# An antibody Fv against a Cucurbita bHLH96-like transcription factor

The binder covers a helix, the loop leading into it and the neighboring strand of transcription factor bHLH96-like from Cucurbita, whose sequence here may represent a single domain. The surface mixes lysines and arginines with leucines and valines. All structures and binding outcomes below come from computational prediction, not from measurement.

Target sequence: MASTDRSNSSNPNNVIDIEVSMAECHARIKIRCRKFPKQLRKIVSGLHSLRLTVLQLNVSTAHQIALYSFTLKVEEDCALCSEEEISRGVYQLLCRIQEEAFSV

Starting Fv: VH: QVQLQQSGPELVKPGASVKMSCKASGYTFTSYAMGWVKQRTGQGLEWIGEIIPQNGDTYYNEKFKDKATLTADKSSNTAYMQLSSLTSEDSAVYFCARLELSLLFAMAYWGQGTTVTVSS VL: DIELTQSPASLSASVGETVTITCRASGNVGIELAWYQQKQGKSPQLLVYKASNLADGVPSRFSGSGSGTQYSLKINSLQPEDFGSYYCQHLGSDSPDTFGGGTKLEIK

Folding the sequences together gives this model.
Amino acid sequence: MASTDRSNSSNPNNVIDIEVSMAECHARIKIRCRKFPKQLRKIVSGLHSLRLTVLQLNVSTAHQIALYSFTLKVEEDCALCSEEEISRGVYQLLCRIQEEAFSV
Amino acid sequence: QVQLQQSGPELVKPGASVKMSCKASGYTFTSYAMGWVKQRTGQGLEWIGEIIPQNGDTYYNEKFKDKATLTADKSSNTAYMQLSSLTSEDSAVYFCARLELSLLFAMAYWGQGTTVTVSS
Amino acid sequence: DIELTQSPASLSASVGETVTITCRASGNVGIELAWYQQKQGKSPQLLVYKASNLADGVPSRFSGSGSGTQYSLKINSLQPEDFGSYYCQHLGSDSPDTFGGGTKLEIK
């Protein structure tokens, strides 16, 4: 059972793929994951708590897979300073959200 | 300019259904969720639910999940709410409002409201 | 579910006074809190988002504060156009959104 910042999880029930790119004080994040109820609200709230303000979102869905594309402002007080740190922080956020949803 | 234009007032009988609209202009309709809020005369605000027009996903207040049905038509930039099995408790003004993701779901743009009156 | 208790339910104040409206949450809501003003017969207007950020076009005499379960909206140097109803809202990520019961502000 393995997860990475770009997320090919070895857990067959918790597949999360994340791509992150940064330019100056902005980040673009693409998330592919299993769709669960209220997931978008939880993701957006978590990103704001990480001091990554959502500026734009595109959502698409194919069957039970959600594809989220976020454009984010990296706030001055954000503790995440690199693409790797952002990817790890977002991955941990997604894991918590999906573990909560999966156990219901 | 962002505008949300809601359909006109409705006078309906108990037990009927009503479908109201919220036509969006001045922004990319599929890029924002649309929320719906109820206000009875002289009373406070109640959140009903929201829809993501891009994929049709909905999230409802449990109180309204058997009362309200939210849909969206991407080709006409219009969100809809249908209320079923109307009673006098459903007489209210109903607002649509765009959820601002950058403001953590706060509602900065509101429609003018649709008044529903349920009378026998 | 989170309940929001606003106080006072109504108040009267004179132009130039400072008023404070409070919103108490039944559980920790963090920054998931907004404030709205609604004038009679009109749609609500956003005043504050994320507990303390002023929305565009809102005069600086308004300020939001609080954390955890206790939140306040303060209006300094009250103006005639400030009368109306004020609502707090919890912008739930794990629970449904909810509004406080409202505070009616009347100008003497």

Numbering runs sequentially along each chain, not by an antibody scheme. Each design is compared with the parent sequence, the best so far, which is initially the starting Fv.

## The basic patch and the helix–strand surface

Design 1 combines heavy-chain D57I with light-chain G92Y. Asp57 forms a salt bridge with target Lys35, and the Gly92 backbone hydrogen-bonds to target Arg41. The pair is predicted to weaken binding greatly and is dropped. No reliable pose emerges; lost charge pairing or crowding at the former glycine could be responsible.

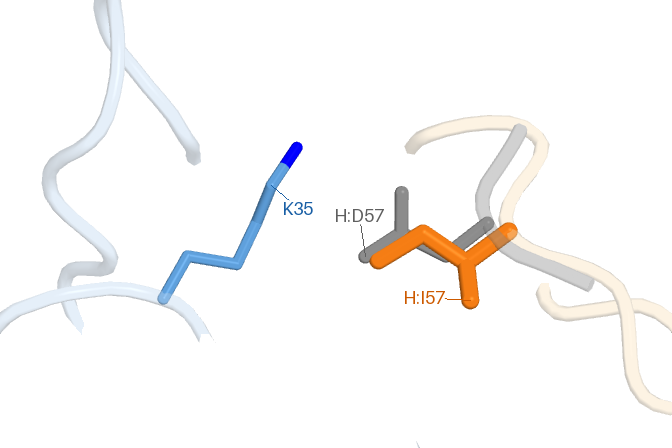
Heavy-chain D57I beside target Lys35, with the old side chain gray, the new one orange and target residues blue. The close-ups each come from a single predicted structure, whose polar contacts are dashed; the text follows the consensus of the predictions, so the two can differ.

Design 2 makes heavy-chain L101Y and light-chain E32L. Leu101 lies against target Val54 and Leu57, its backbone hydrogen-bonded to His48, while Glu32 hydrogen-bonds to target Ser45. Predicted affinity is higher, and this becomes the parent sequence. Tyr101 keeps those contacts and also reaches target Leu40 and Val44. Broader hydrophobic coverage may outweigh the polar losses: Leu32 only grazes Ser45, and heavy-chain Ser102 loses its backbone bond to target Val54.

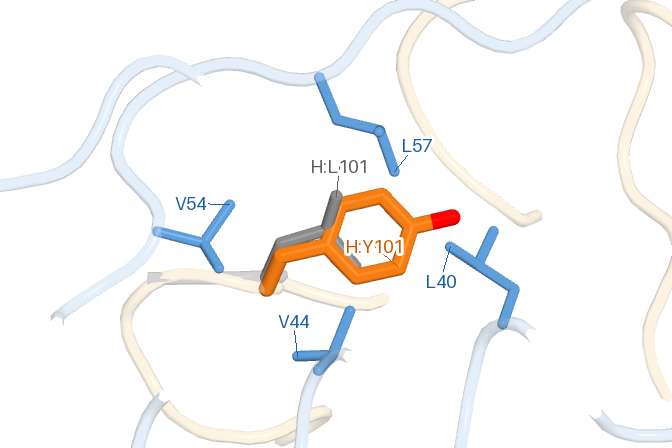
Heavy-chain L101Y among target Leu40, Val44, Val54 and Leu57.

Design 3 introduces light-chain G92R and S93D, where Gly92 bonds to target Arg41 and Ser93 rests against target Lys42. The substitutions are expected to hurt badly and are discarded. The complex cannot be modelled with confidence. An arginine beside these basic residues may be repelled, though the aspartate's part is unresolved.

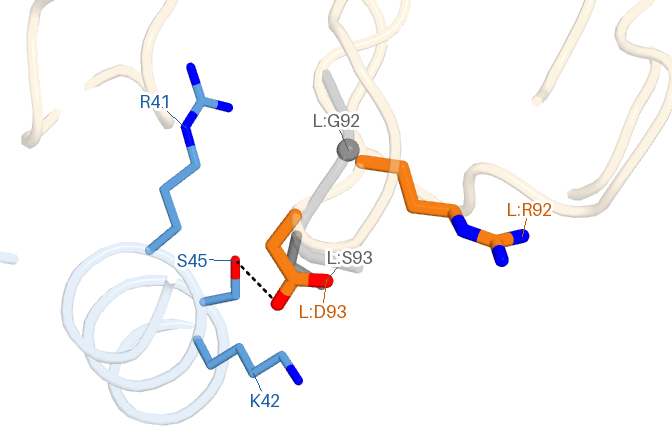
Light-chain G92R and S93D near target Arg41, Lys42 and Ser45.

Design 4 pairs heavy-chain S31D and Y101N. Ser31 brushes target Leu57 and Asn58, while Tyr101 spans the hydrophobic patch from Leu40 to Leu57. Predicted affinity is far lower, so the parent sequence stands. There is no dependable pose, but a short, polar asparagine plausibly covers this patch poorly.

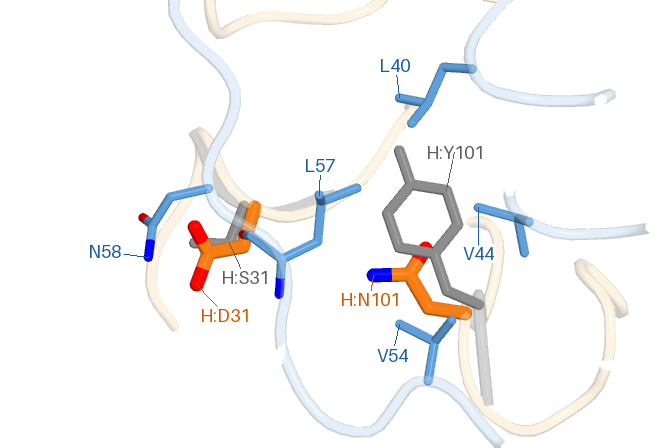
Heavy-chain Y101N and S31D laid onto the earlier pose, with target Leu40, Val44, Val54, Leu57 and Asn58.

In design 5, heavy-chain E100D and L104A shorten two side chains. Glu100 has no persistent target contact, and Leu104 leans on target Ser45 and His48. The pair is predicted to boost binding, and both substitutions carry forward. Asp100 remains unengaged, and Ala104 retains His48. Heavy-chain Gln54 gains a hydrogen bond to the target Val59 backbone, light-chain Lys50 gains one to target Thr53, and heavy-chain Tyr59 meets target Arg41, although Tyr101 leaves target Val54. Reduced bulk may let the Fv settle differently.

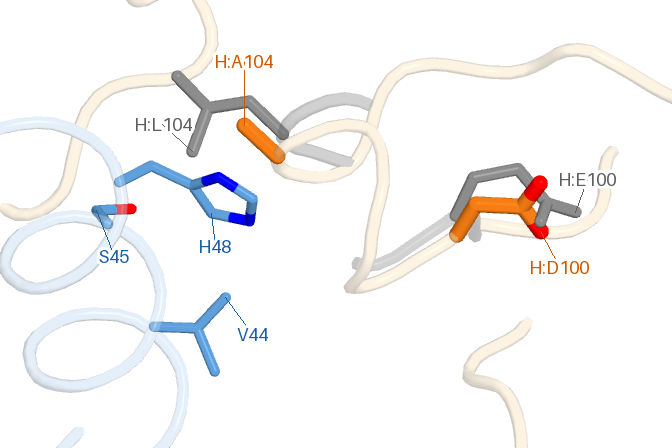
Heavy-chain L104A and E100D with target Val44, Ser45 and His48.

Design 6 makes only the heavy-chain reversion Y101L, removing the ring that touches target Leu40, Val44 and Leu57. This is predicted to diminish binding sharply, and tyrosine stays. Leu101 contacts target Val44, Val54 and Leu57 and keeps the backbone bond to His48, but misses Leu40. The longer reach of tyrosine probably matters more than hydrophobicity alone.

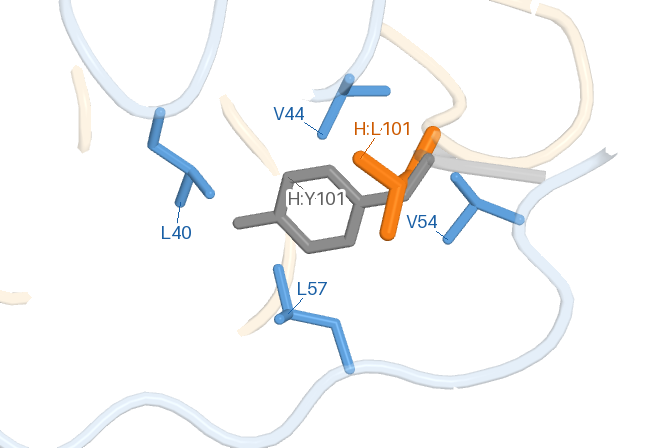
Heavy-chain Y101L with target Leu40, Val44, Val54 and Leu57.

## Along the helix and its edges

Design 7 tests light-chain I31W at a residue lying against target Arg51. Predicted affinity is lower, and isoleucine is retained. Trp31 finds no lasting contact, and heavy-chain Tyr59 loses target Arg41. The large indole may not fit where the compact isoleucine sits.

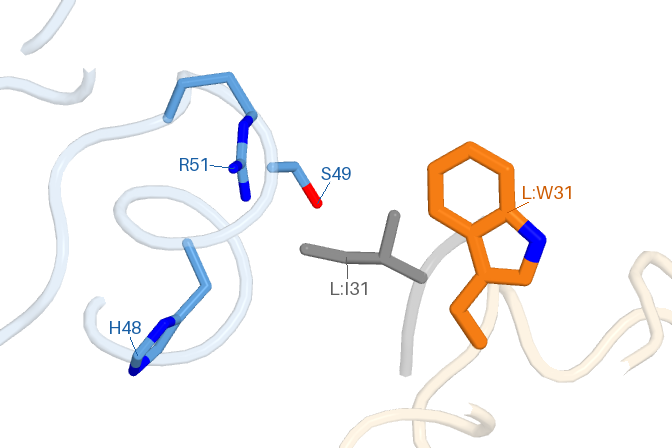
Light-chain I31W near target His48, Ser49 and Arg51.

Design 8 carries heavy-chain L99M, where leucine just skims target Arg41. Predicted binding is essentially unchanged, and the parent sequence stays. Methionine makes the same glancing contact, as might be expected of a similar nonpolar side chain. The salt bridge from light-chain Asp94 to target Lys42 disappears at no evident cost.

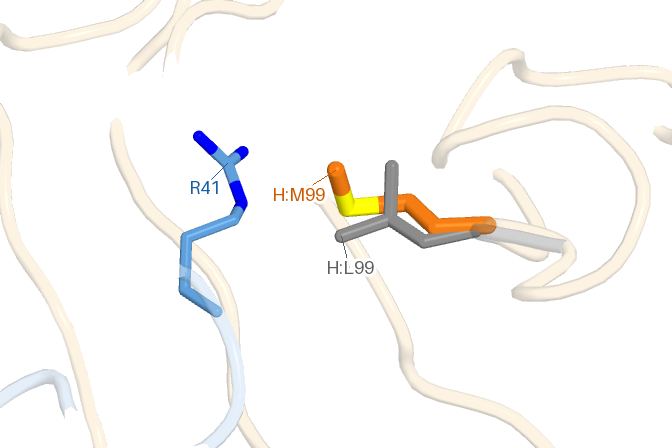
Heavy-chain L99M beside target Arg41.

Design 9 joins heavy-chain A104Y to light-chain L32I. Ala104 sits against target His48, and Leu32 lightly touches target Ser45 and Ser49. Together they are expected to hurt severely, and neither is kept. With no trustworthy pose, the cause is uncertain: tyrosine may crowd the helix, or the branched isoleucine may fit poorly beside it.

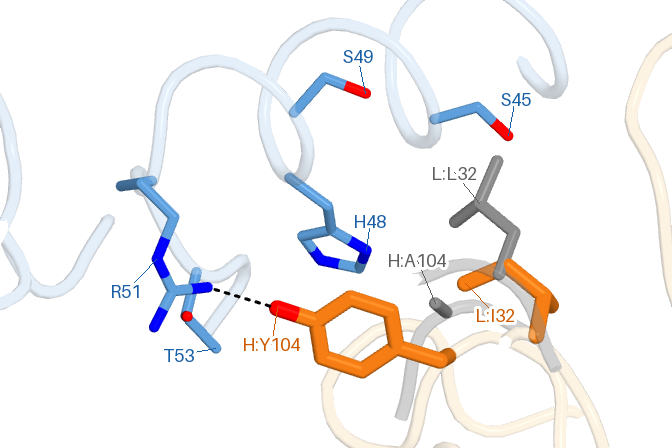
Heavy-chain A104Y and light-chain L32I near target Ser45, His48, Ser49, Arg51 and Thr53.

Design 10 combines heavy-chain F105Q and light-chain L32F. Phe105 covers target Arg41 and Val44, whereas Leu32 only skirts Ser45 and Ser49. This is predicted to weaken binding and is set aside. Gln105 keeps Val44 but loses Arg41, and heavy-chain Gln54 loses its bond to target Val59. Phe32 now presses on Ser45 and His48, and heavy-chain Tyr101 regains target Val54, but these gains may not replace an aromatic ring against the arginine.

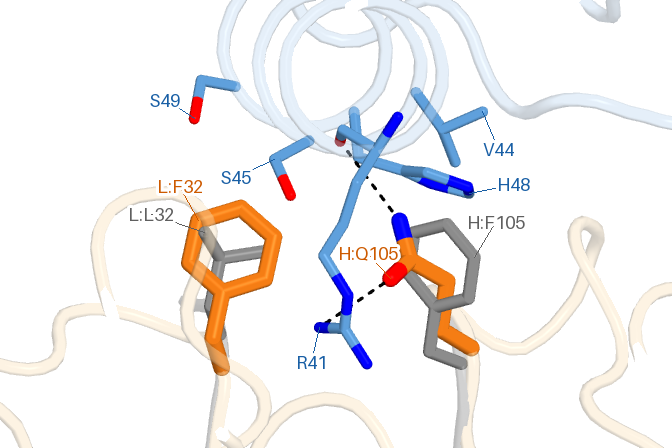
Heavy-chain F105Q and light-chain L32F with target Arg41, Val44, Ser45, His48 and Ser49.

Design 11 makes heavy-chain I52N and Y101L, replacing residues that both touch target Leu40; Tyr101 also covers Val44 and Leu57. Predicted affinity falls steeply, leaving the parent sequence in place. Asn52 makes no stable contact, and Leu101 holds only Val44 and the His48 backbone bond. Heavy-chain Gln54 and Asp57 lose target Val59 and Lys35, respectively. Uncovering Leu40 may loosen this side of the interface, though Y101L is costly even alone.

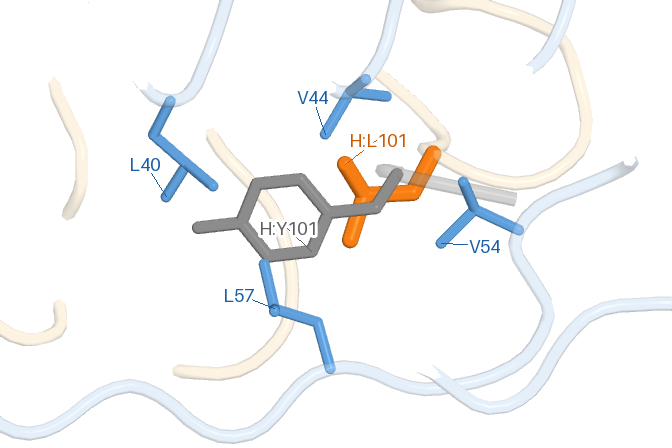
Heavy-chain Y101L with target Leu40, Val44, Val54 and Leu57.

## Around Lys38, Arg41 and Lys42 of the target

Design 12 introduces light-chain G92N and S93G, altering the residues that bond to target Arg41 and touch Lys42. Predicted affinity is about level, so the parent sequence is retained. Asn92 has no consistent contact, and Gly93 only brushes the helix. A new backbone bond from light-chain Leu91 to target Ser45 may compensate. Glycine at 92 thus seems dispensable, at least when its neighbor becomes glycine.

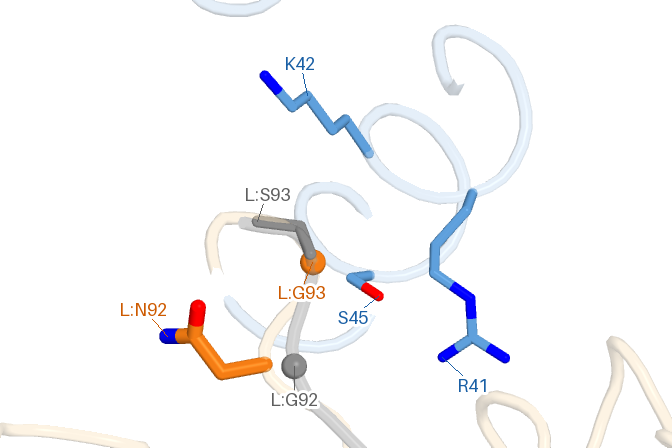
Light-chain G92N and S93G with target Arg41, Lys42 and Ser45.

Design 13 applies light-chain P96D to a proline with no regular target contact. The substitution is predicted to strengthen binding and enters the parent sequence. Asp96 forms a salt bridge with target Lys38. Meanwhile, light-chain Asp94 loses its bridge to target Lys42 but also escapes the like charge of target Glu100. The loop's negative charge is probably better placed overall.

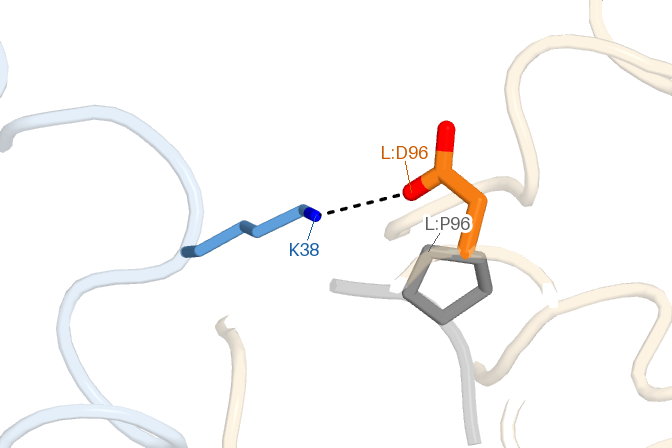
Light-chain P96D beside target Lys38.

Design 14 pairs heavy-chain Y32Q and F105Y. Tyr32 does not engage the target, and Phe105 lies over target Arg41 and Val44. These substitutions are expected to help, giving a new parent sequence. Gln32 is likewise unengaged, and Tyr105 preserves the ring's contacts. Heavy-chain Tyr59 gains target Pro37, while Tyr101 loses target Val44. The contacts do not clearly explain the gain, and neither substitution can be credited alone.

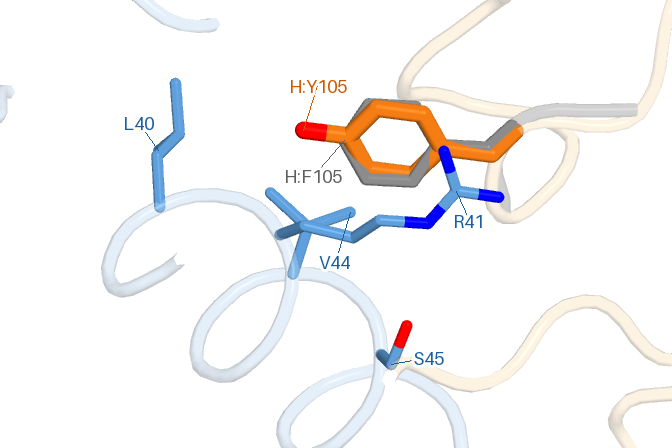
Heavy-chain F105Y with target Leu40, Arg41, Val44 and Ser45.

Design 15 makes heavy-chain E50T and light-chain D96L. Glu50 forms a salt bridge with target Arg41, as Asp96 does with Lys38. Binding is predicted to diminish drastically, and both acids stay. No credible pose is found, consistent with the basic patch needing oppositely charged partners.

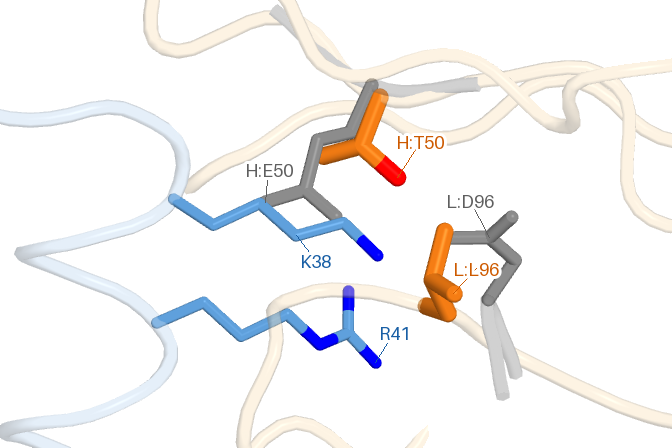
Heavy-chain E50T and light-chain D96L laid onto the earlier pose, with target Lys38 and Arg41.

## The heavy-chain CDR3 and its neighbors

Design 16 combines heavy-chain A104R, at the contact with target His48, and light-chain L32I, where leucine now rests on target Ser45. Predicted affinity is much lower, and the pair is rejected. Arg104 touches His48 and hydrogen-bonds to Ser45, but Ile32 disengages, and light-chain Lys50 loses its packing against His48 and its bond to target Thr53. The long, charged arginine may displace its neighbors. However, L32I also accompanies the tyrosine tried at 104, so it could contribute to both losses.

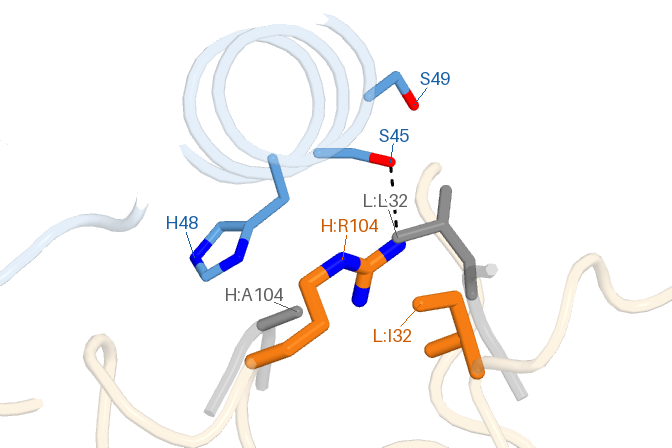
Heavy-chain A104R and light-chain L32I with target Ser45, His48 and Ser49.

Design 17 carries heavy-chain Y101L and A104G. Tyr101 touches target Leu40 and Leu57, and Ala104 meets target His48. The combination is predicted to weaken binding and is not adopted. Leu101 shifts to target Val44 and Val54, Gly104 scarcely reaches His48, and light-chain Leu91 loses a backbone bond to target Arg41. Heavy-chain Gln54 gains backbone partners along the strand, but Leu40 again lacks cover from position 101, a likely cost.

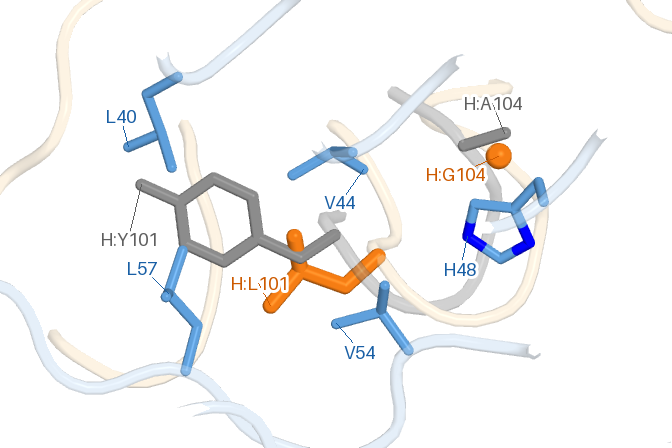
Heavy-chain Y101L and A104G with target Leu40, Val44, His48, Val54 and Leu57.

Design 18 tests heavy-chain Y101R and light-chain D97Q. Tyr101 lies on target Leu40 and Leu57; Asp97, which initially pairs with target Arg41, has no firm contact in this parent sequence. The pair is expected to hurt greatly and is dropped. The pose is too uncertain to read. Arginine probably suits the hydrophobic patch poorly, and both substitutions make the binder more positive against a basic surface.

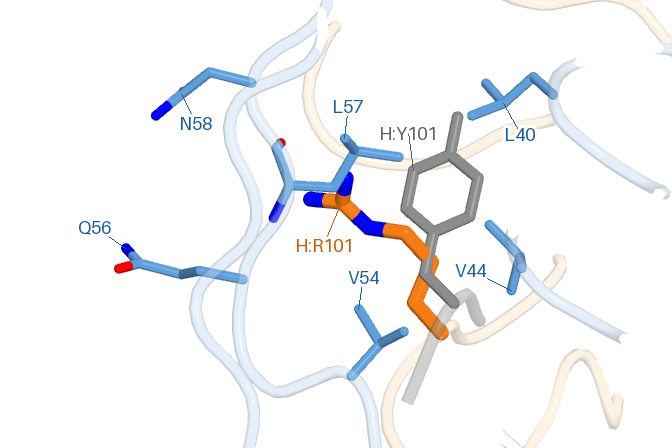
Heavy-chain Y101R laid onto the earlier pose, with target Leu40, Val44, Val54, Gln56, Leu57 and Asn58.

## The whole interface

The best overall is design 14, carrying heavy-chain Y32Q, E100D, L101Y, L104A and F105Y with light-chain E32L and P96D. Its interface is confidently modelled, and its predicted affinity is far higher than that of the starting Fv.

Final Fv: VH: QVQLQQSGPELVKPGASVKMSCKASGYTFTSQAMGWVKQRTGQGLEWIGEIIPQNGDTYYNEKFKDKATLTADKSSNTAYMQLSSLTSEDSAVYFCARLDYSLAYAMAYWGQGTTVTVSS VL: DIELTQSPASLSASVGETVTITCRASGNVGILLAWYQQKQGKSPQLLVYKASNLADGVPSRFSGSGSGTQYSLKINSLQPEDFGSYYCQHLGSDSDDTFGGGTKLEIK

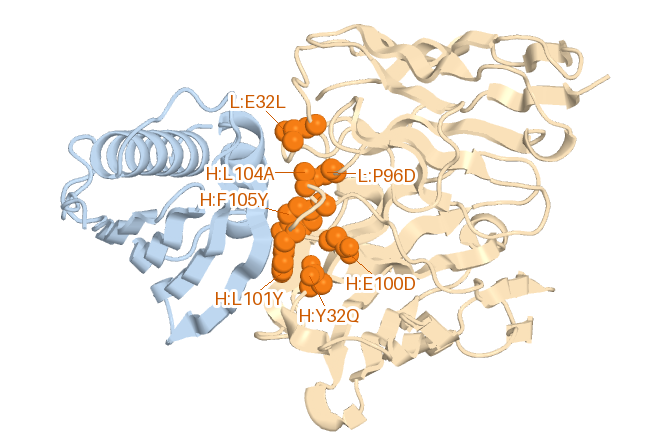
The final complex, with the target pale blue, the binder pale orange and side chains that differ from the start as orange spheres.

The predictions favor acidic partners for the target's basic patch: heavy-chain Glu50 for Arg41, heavy-chain Asp57 for Lys35 and light-chain Asp96 for Lys38. Of these, only Asp96 is tested alone. They also favor nonpolar cover for target Leu40 and Leu57, most clearly from heavy-chain Tyr101, with heavy-chain Ile52 alongside. An aromatic ring at heavy-chain 105 suits target Arg41 and Val44. Near target Ser45 and His48, the favored arrangement is a small alanine at heavy-chain 104 and leucine at light-chain 32, leaving light-chain Lys50 to bond with His48 and Thr53.

The predictions argue against leucine at heavy-chain 101 and tryptophan at light-chain 31. From paired substitutions, and so less certainly, they also discourage asparagine or arginine at heavy-chain 101, tyrosine or arginine at heavy-chain 104 or light-chain 92, isoleucine at light-chain 32, and removing the acids that face the basic patch.